# Designing a nanobody against cytidine deaminase

The target is cytidine deaminase: MSIQLTSEKFYTLRDKVLYARTKAYCPYSKFFVGAVILTKDGDYVSGCNVENSSYGGTICAERTAVVKSISEGIPKEDWVCLAVIGGHEKIVSPCGICRQFLSEFVPGHFPVIMFSGDGSRHKLMTMNELLPENFNSEFL

The starting nanobody, numbered sequentially along its chain: QLQLVESGGGLVQAGGSMRLSCAASGTVDVPLMGWHRQAPGKQRELVAKILFEVTNYDDSVKGRFTISRDNTKNTVYLQMNSLKVEDTAVYYCAAMGIGKNSGVYWGQGTQVTVSS

Predicted structure:
Amino acid sequence: MSIQLTSEKFYTLRDKVLYARTKAYCPYSKFFVGAVILTKDGDYVSGCNVENSSYGGTICAERTAVVKSISEGIPKEDWVCLAVIGGHEKIVSPCGICRQFLSEFVPGHFPVIMFSGDGSRHKLMTMNELLPENFNSEFL
Amino acid sequence: QLQLVESGGGLVQAGGSMRLSCAASGTVDVPLMGWHRQAPGKQRELVAKILFEVTNYDDSVKGRFTISRDNTKNTVYLQMNSLKVEDTAVYYCAAMGIGKNSGVYWGQGTQVTVSS
Repeated sequence: MSIQLTSEKFYTLRDKVLYARTKAYCPYSKFFVGAVILTKDGDYVSGCNVENSSYGGTICAERTAVVKSISEGIPKEDWVCLAVIGGHEKIVSPCGICRQFLSEFVPGHFPVIMFSGDGSRHKLMTMNELLPENFNSEFL
Repeated sequence: QLQLVESGGGLVQAGGSMRLSCAASGTVDVPLMGWHRQAPGKQRELVAKILFEVTNYDDSVKGRFTISRDNTKNTVYLQMNSLKVEDTAVYYCAAMGIGKNSGVYWGQGTQVTVSS
């Protein structure tokens, strides 16, 4: 049976990713990020960024959602999309480390919904579309 | 096996309108659907995609084209208004399956020709 792709799921996704951001641990940067993986069975697996004073030890919201989904035994083939929200009025895409990590688990056509910080605006992109201009130093 | 069946192409005058349809076969999970196009001598390019009610458009078609979806039939539509000669292309439906139908699937394409 096809997944029911309704406006209710979109608004639930937005609300869940906003809520996930409130759980973030970011005492150093104060840049709070939430993420949610929606599955075909209707589960919303949330994550938030968790900073470390050594920023190499920081884990992004996207990665926390992924590792939680994997550890809970949810097949990656069942993942429908990833939603992400930062704390900035501009829509913020996943960083290069998060994209590289995600690419192990999801195909290039995997959809990502990115919200503005108040949730009022959004952009749908795929993993293949996400990175070169924001994180590719060759364009600076 | 997921199959995409396209319909609706043809010849239209510049400034006119046309609607394309694409149905995904069976009761498969197809969360992302969309349209791409390929003009003669050019590479295939994204036109529009839809997940739930969330859409994304190439800048060249914003305000003129509308993607929509009937999730009960796994059917995606592309309403094309204010057509220009440069919209002439073969339009391809695309879909991403999940679960046992994981992968990316393409239709055979339908020709849209916009005459001046």

All structures and binding effects described here come from computation, not from measurement.

1. The first candidate carries I98R in CDR3 and is a far poorer predicted binder than the starting design. Binder I98 lies against target K40, whereas the arginine version has no reliably modelled binding position. Placing a positive charge beside a lysine is a plausible cause.

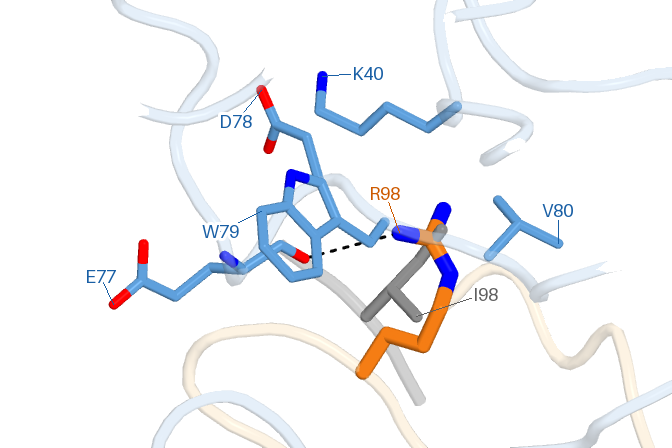
I98R, with the old side chain in gray, the new one in orange, and target residues including K40, D78 and V80 in blue. The close-ups each come from a single predicted structure, whose polar contacts are dashed; the text follows the consensus of the predictions, so the two can differ.

2. With L32N in CDR1 and K49T in CDR2, predicted binding is about unchanged. Binder N32 keeps leucine's contact with target P111 and adds a hydrogen bond to the backbone of target H109. Binder T49 only grazes the target, giving up lysine's packing along L124, M125 and T126 and its salt bridge to E129, which binder L46 now touches. Gains and losses may cancel, and neither substitution is kept.

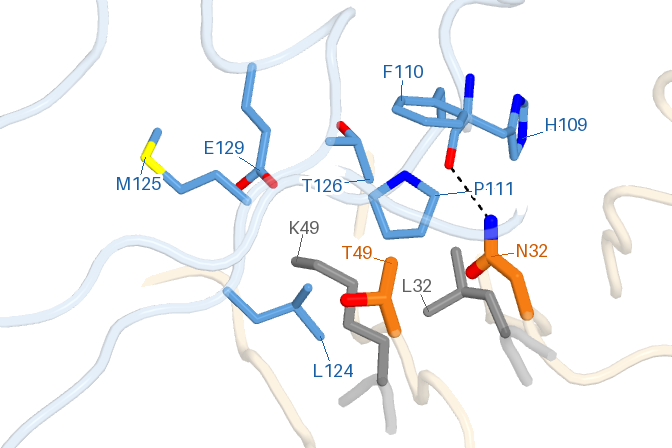
L32N and K49T with target H109, P111, L124, T126 and E129.

3. F52Y, in CDR2, underperforms the starting design in silico by a wide margin. Binder F52 nestles among target L5, K9, L38 and I113, and the tyrosine candidate cannot be placed with confidence. Tyrosine adds only a hydroxyl, which suggests that this largely nonpolar site lacks either room or a hydrogen-bond partner for it.

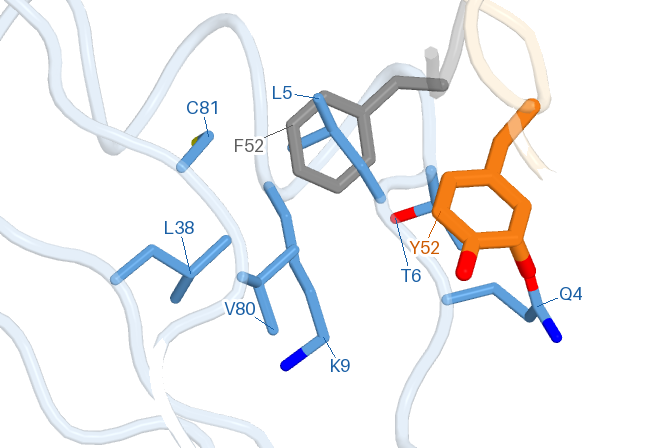
F52Y with target L5, K9, L38 and C81.

4. K49Y gives a much poorer predicted binder. The binder's flexible lysine runs along target L124 to T126 and pairs with E129, while tyrosine yields no dependable complex. Since candidate 2 tolerates losing that salt bridge, albeit alongside another substitution, the rigid ring is a likelier problem than the missing charge.

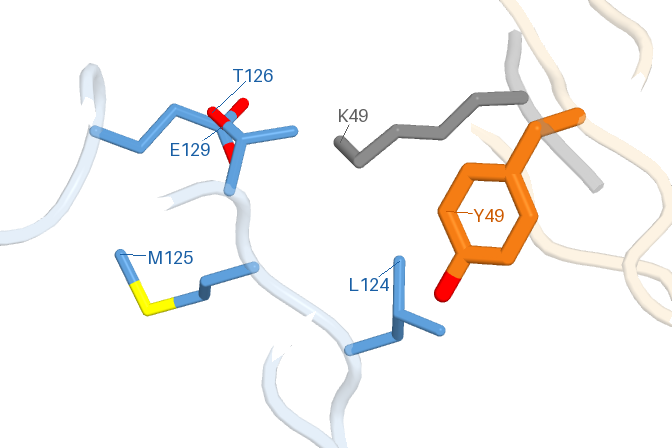
K49Y with target L124, M125, T126 and E129.

5. Combining L32Y with K49F produces a candidate that greatly underperforms in silico. Aromatic rings replace the side chains that meet target P111 and the L124 to T126 strand, and the model is too uncertain to show new contacts. The result fits a dislike of rings at binder position 49, but either substitution could be responsible.

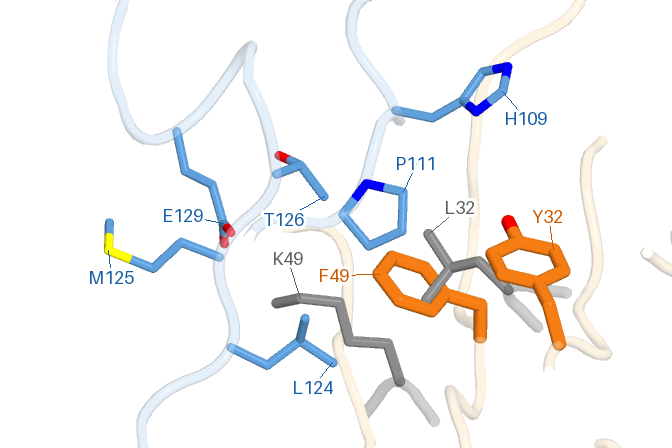
L32Y and K49F with target H109, P111, L124 and E129.

6. L51N, in CDR2, makes the nanobody a far poorer predicted binder. Binder L51 occupies a hydrophobic patch formed by target C81, P111, I113 and L124, and no convincing arrangement emerges with asparagine. The two side chains are similar in size, so the likely cost is burying a polar amide on a surface with few partners for it.

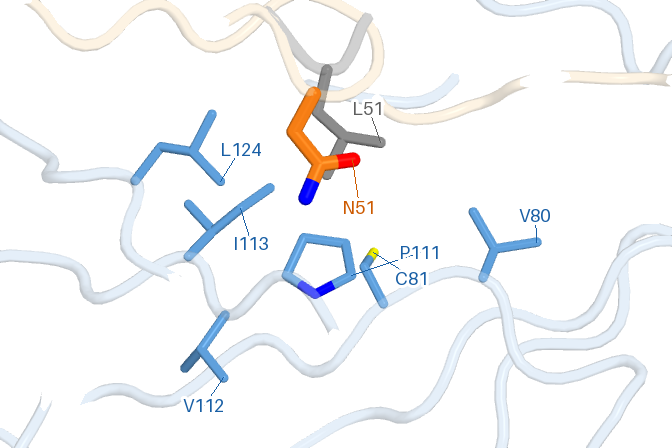
L51N laid onto the earlier design's pose, with target C81, P111, I113 and L124.

7. The CDR1 substitution D29Q leaves computed binding essentially level. Binder D29 only skims target M1, S2, I3 and K40, and glutamine just brushes I3. Such loose contacts probably offer little to gain or lose in this design, and D29 stays.

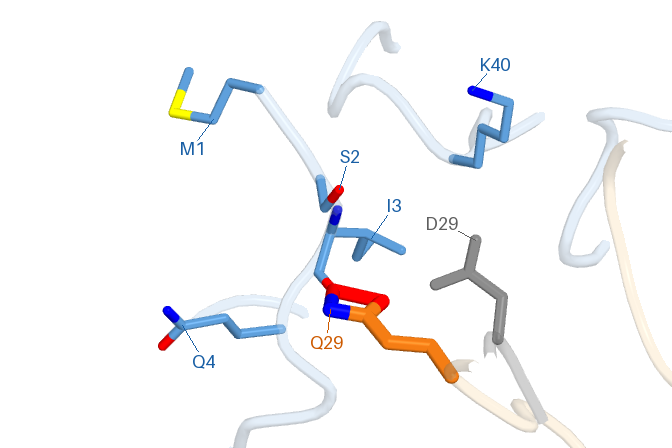
D29Q with target M1, S2, I3 and K40.

8. T55M, in CDR2, performs about as well in silico as the starting design. Binder T55 makes glancing contact with target L124, and methionine finds no lasting partner. A larger hydrophobic side chain presumably adds nothing unless it reaches the target, and the substitution is dropped.

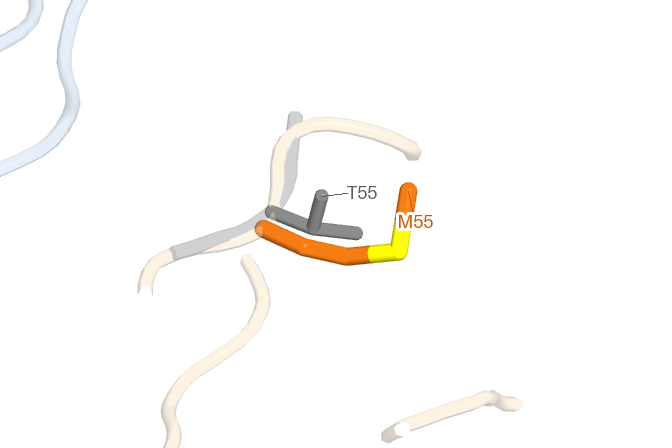
T55M, with no target residue close enough to be drawn.

9. With L51V, the candidate is a poorer predicted binder. Valine still meets target P111 and L124 but no longer reaches C81 or I113, and binder L32 loses its contact with target P111. Being nonpolar seems insufficient here, since a side chain one carbon smaller leaves part of the patch uncovered.

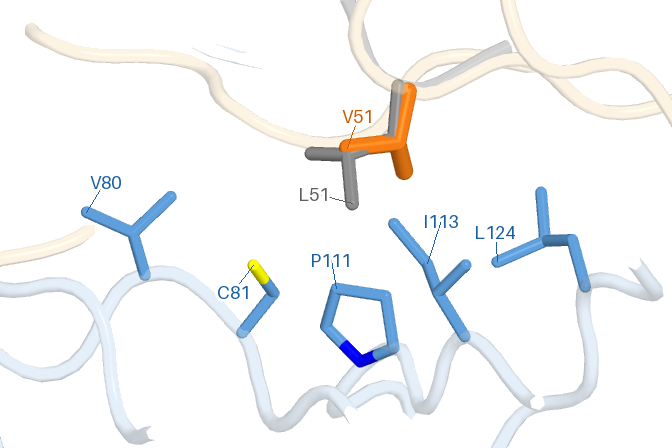
L51V with target C81, P111, I113 and L124.

10. F52T underperforms heavily in silico. The binder's phenyl ring spans target L5, K9, L38 and I113, whereas the threonine candidate has no trustworthy bound structure. A short, partly polar side chain is probably unable to fill that space.

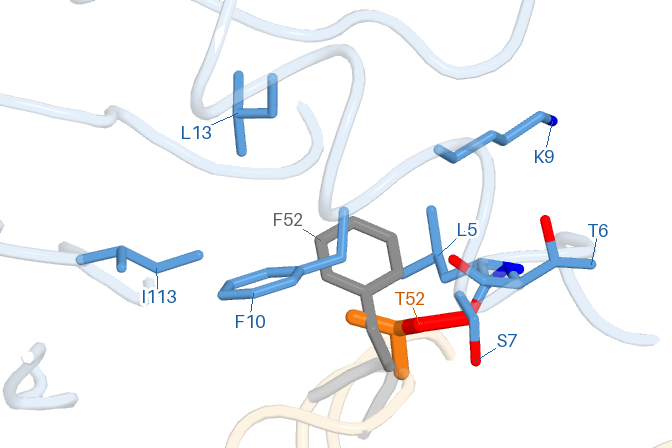
F52T with target L5, K9, F10, L13 and I113.

11. L51Y results in a far poorer predicted binder, so the starting sequence remains the best design so far. Leucine's fit against target C81, P111, I113 and L124 gives way to an unresolved binding mode. Taken with asparagine and valine, tyrosine suggests that this patch selects for both nonpolar character and intermediate size.

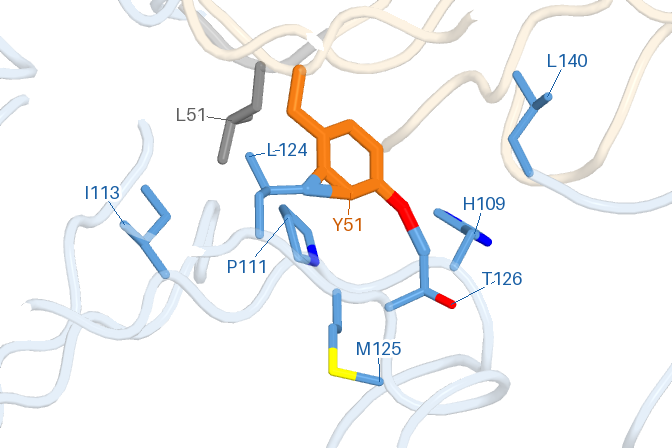
L51Y with target H109, P111, I113 and L124.

12. Pairing N56D in CDR2 with M96V in CDR3 outperforms the starting design in silico, and both substitutions are carried forward. Binder D56 still rests on target L124, but loses asparagine's hydrogen bond to that backbone and brings a negative charge near target E129. Binder V96 keeps methionine's contact with target H109 and loses the one with P111. These contacts do not explain the gain, and neither substitution can be credited alone.

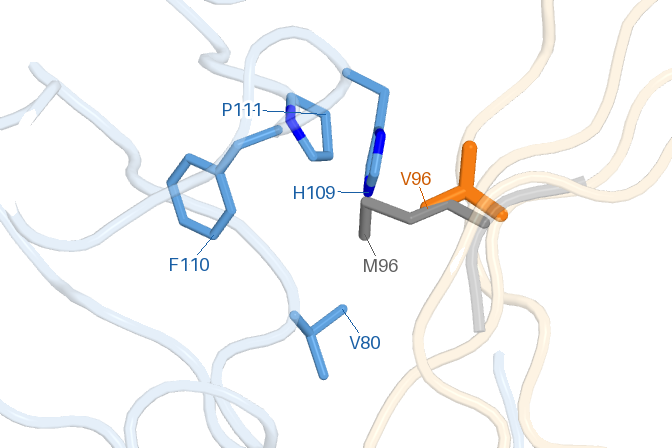
M96V with target V80, H109, F110 and P111.

13. Adding L51I gives a better predicted binder, which becomes the best design so far. Isoleucine retains target C81, P111 and L124 while trading I113 for L5. Nearby, binder F52 gains packing against target L13 and I113, and binder I98 against target V80, although binder E53 loses packing with target S7. Isoleucine has leucine's size but branches closer to the backbone, so the benefit probably comes from shape and from how its neighbours settle.

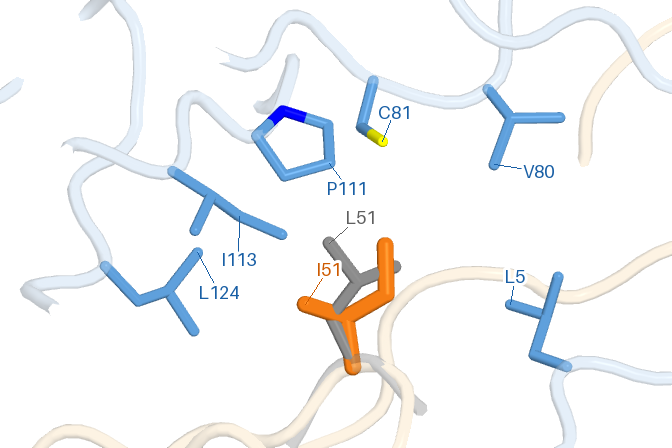
L51I with target L5, C81, P111, I113 and L124.

14. P31T, in CDR1, outperforms the best design so far in silico and is kept. Threonine sits against target V80 just as proline does. The differences lie elsewhere: binder D29 gains a salt bridge to target K40, while binder I51 loses contact with target C81. Removing proline's backbone constraint may let the loop bring the two charges together.

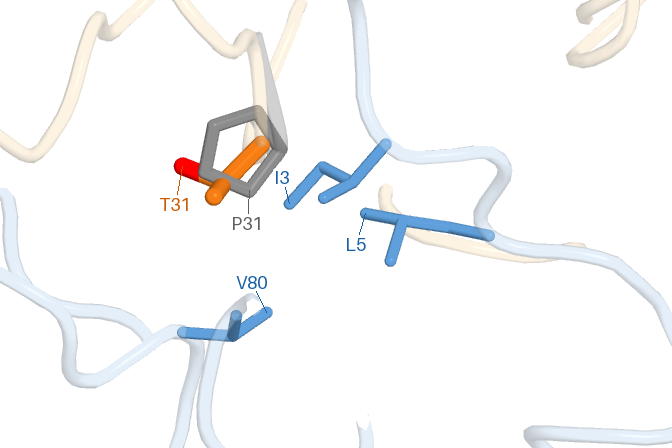
P31T with target I3, L5 and V80.

15. F52M makes little difference to predicted binding and is not adopted. Methionine preserves contact with target L5, K9, F10 and L38 but gives up L13, C81 and I113. Meanwhile, binder V54 picks up target I113, and binder E53 packs against target S7. A long nonpolar side chain can apparently stand in for the ring, perhaps with help from these neighbours.

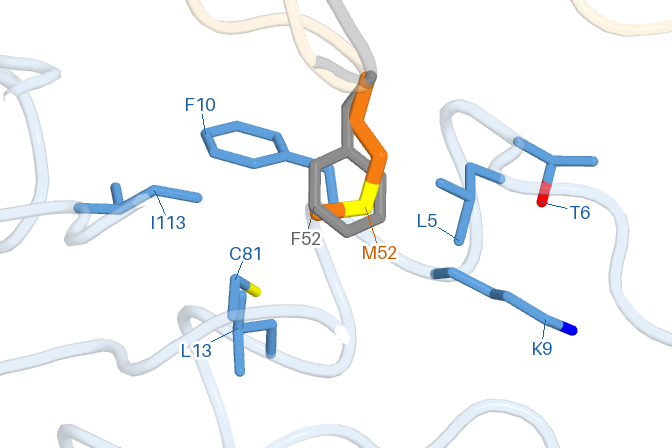
F52M with target L5, K9, F10, L13 and I113.

16. Together, T31S in CDR1 and G103A in CDR3 underperform the best design so far in silico, and both are discarded. Serine keeps threonine's contact with target V80, while alanine loses glycine's faint touch on target H109. Binder I51 regains target C81, but binder framework residue N71 loses its hydrogen bond to the backbone of target L5. That loss may matter, though it cannot be traced to either substitution.

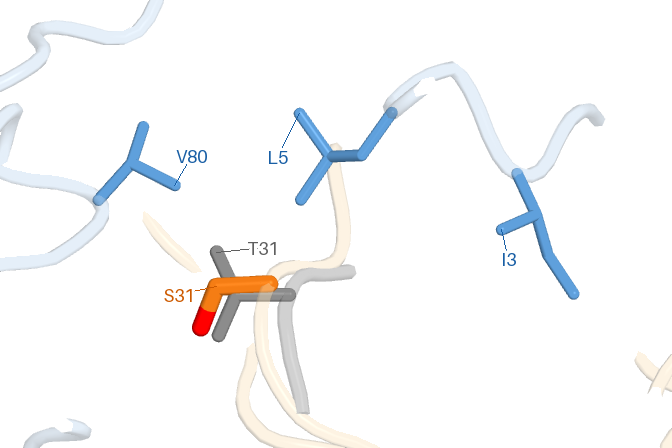
T31S with target I3, L5 and V80.

The best design overall is candidate 14, which carries P31T, L51I, N56D and M96V. It is a far better predicted binder than the starting nanobody, and its interface is modelled with confidence.

Its sequence is: QLQLVESGGGLVQAGGSMRLSCAASGTVDVTLMGWHRQAPGKQRELVAKIIFEVTDYDDSVKGRFTISRDNTKNTVYLQMNSLKVEDTAVYYCAAVGIGKNSGVYWGQGTQVTVSS

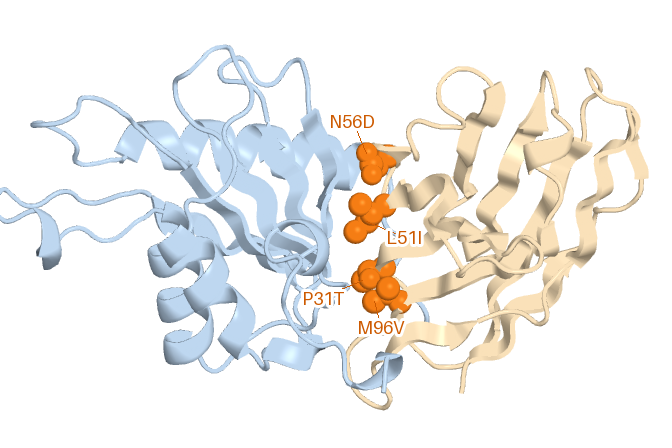
The whole final complex, with the target in pale blue, the binder in pale orange, and the side chains changed by P31T, L51I, N56D and M96V as orange spheres.

Against this target, the predictions favor a closely fitted hydrophobic centre in CDR2. Binder position 51, facing target L5, P111 and L124, does best with isoleucine, followed by leucine and then valine. Position 52 calls for a large nonpolar side chain, phenylalanine or methionine, against target L5, K9, F10 and L38. Beside them, binder V54 covers target F10, H122 and L124, and the slender binder K49 follows the target strand and pairs with E129.

Around that centre, the favored design makes polar links from binder D29 to target K40, from binder E53 to target S7 and Y11, and from binder N71 and G99 to the target backbone at L5 and E77, respectively. Modestly sized binder side chains complete the surface: T31 on target V80, L32 on P111, V96 and V104 on H109, and I98 on K40, D78 and V80. Threonine is preferred over proline at position 31, while D56 and V96 are supported only as a pair.

The predictions argue against small, polar or aromatic residues at binder position 51, tyrosine or threonine at 52, aromatic rings at 49, and arginine at 98. They favor small adjustments of shape that leave the hydrophobic centre filled.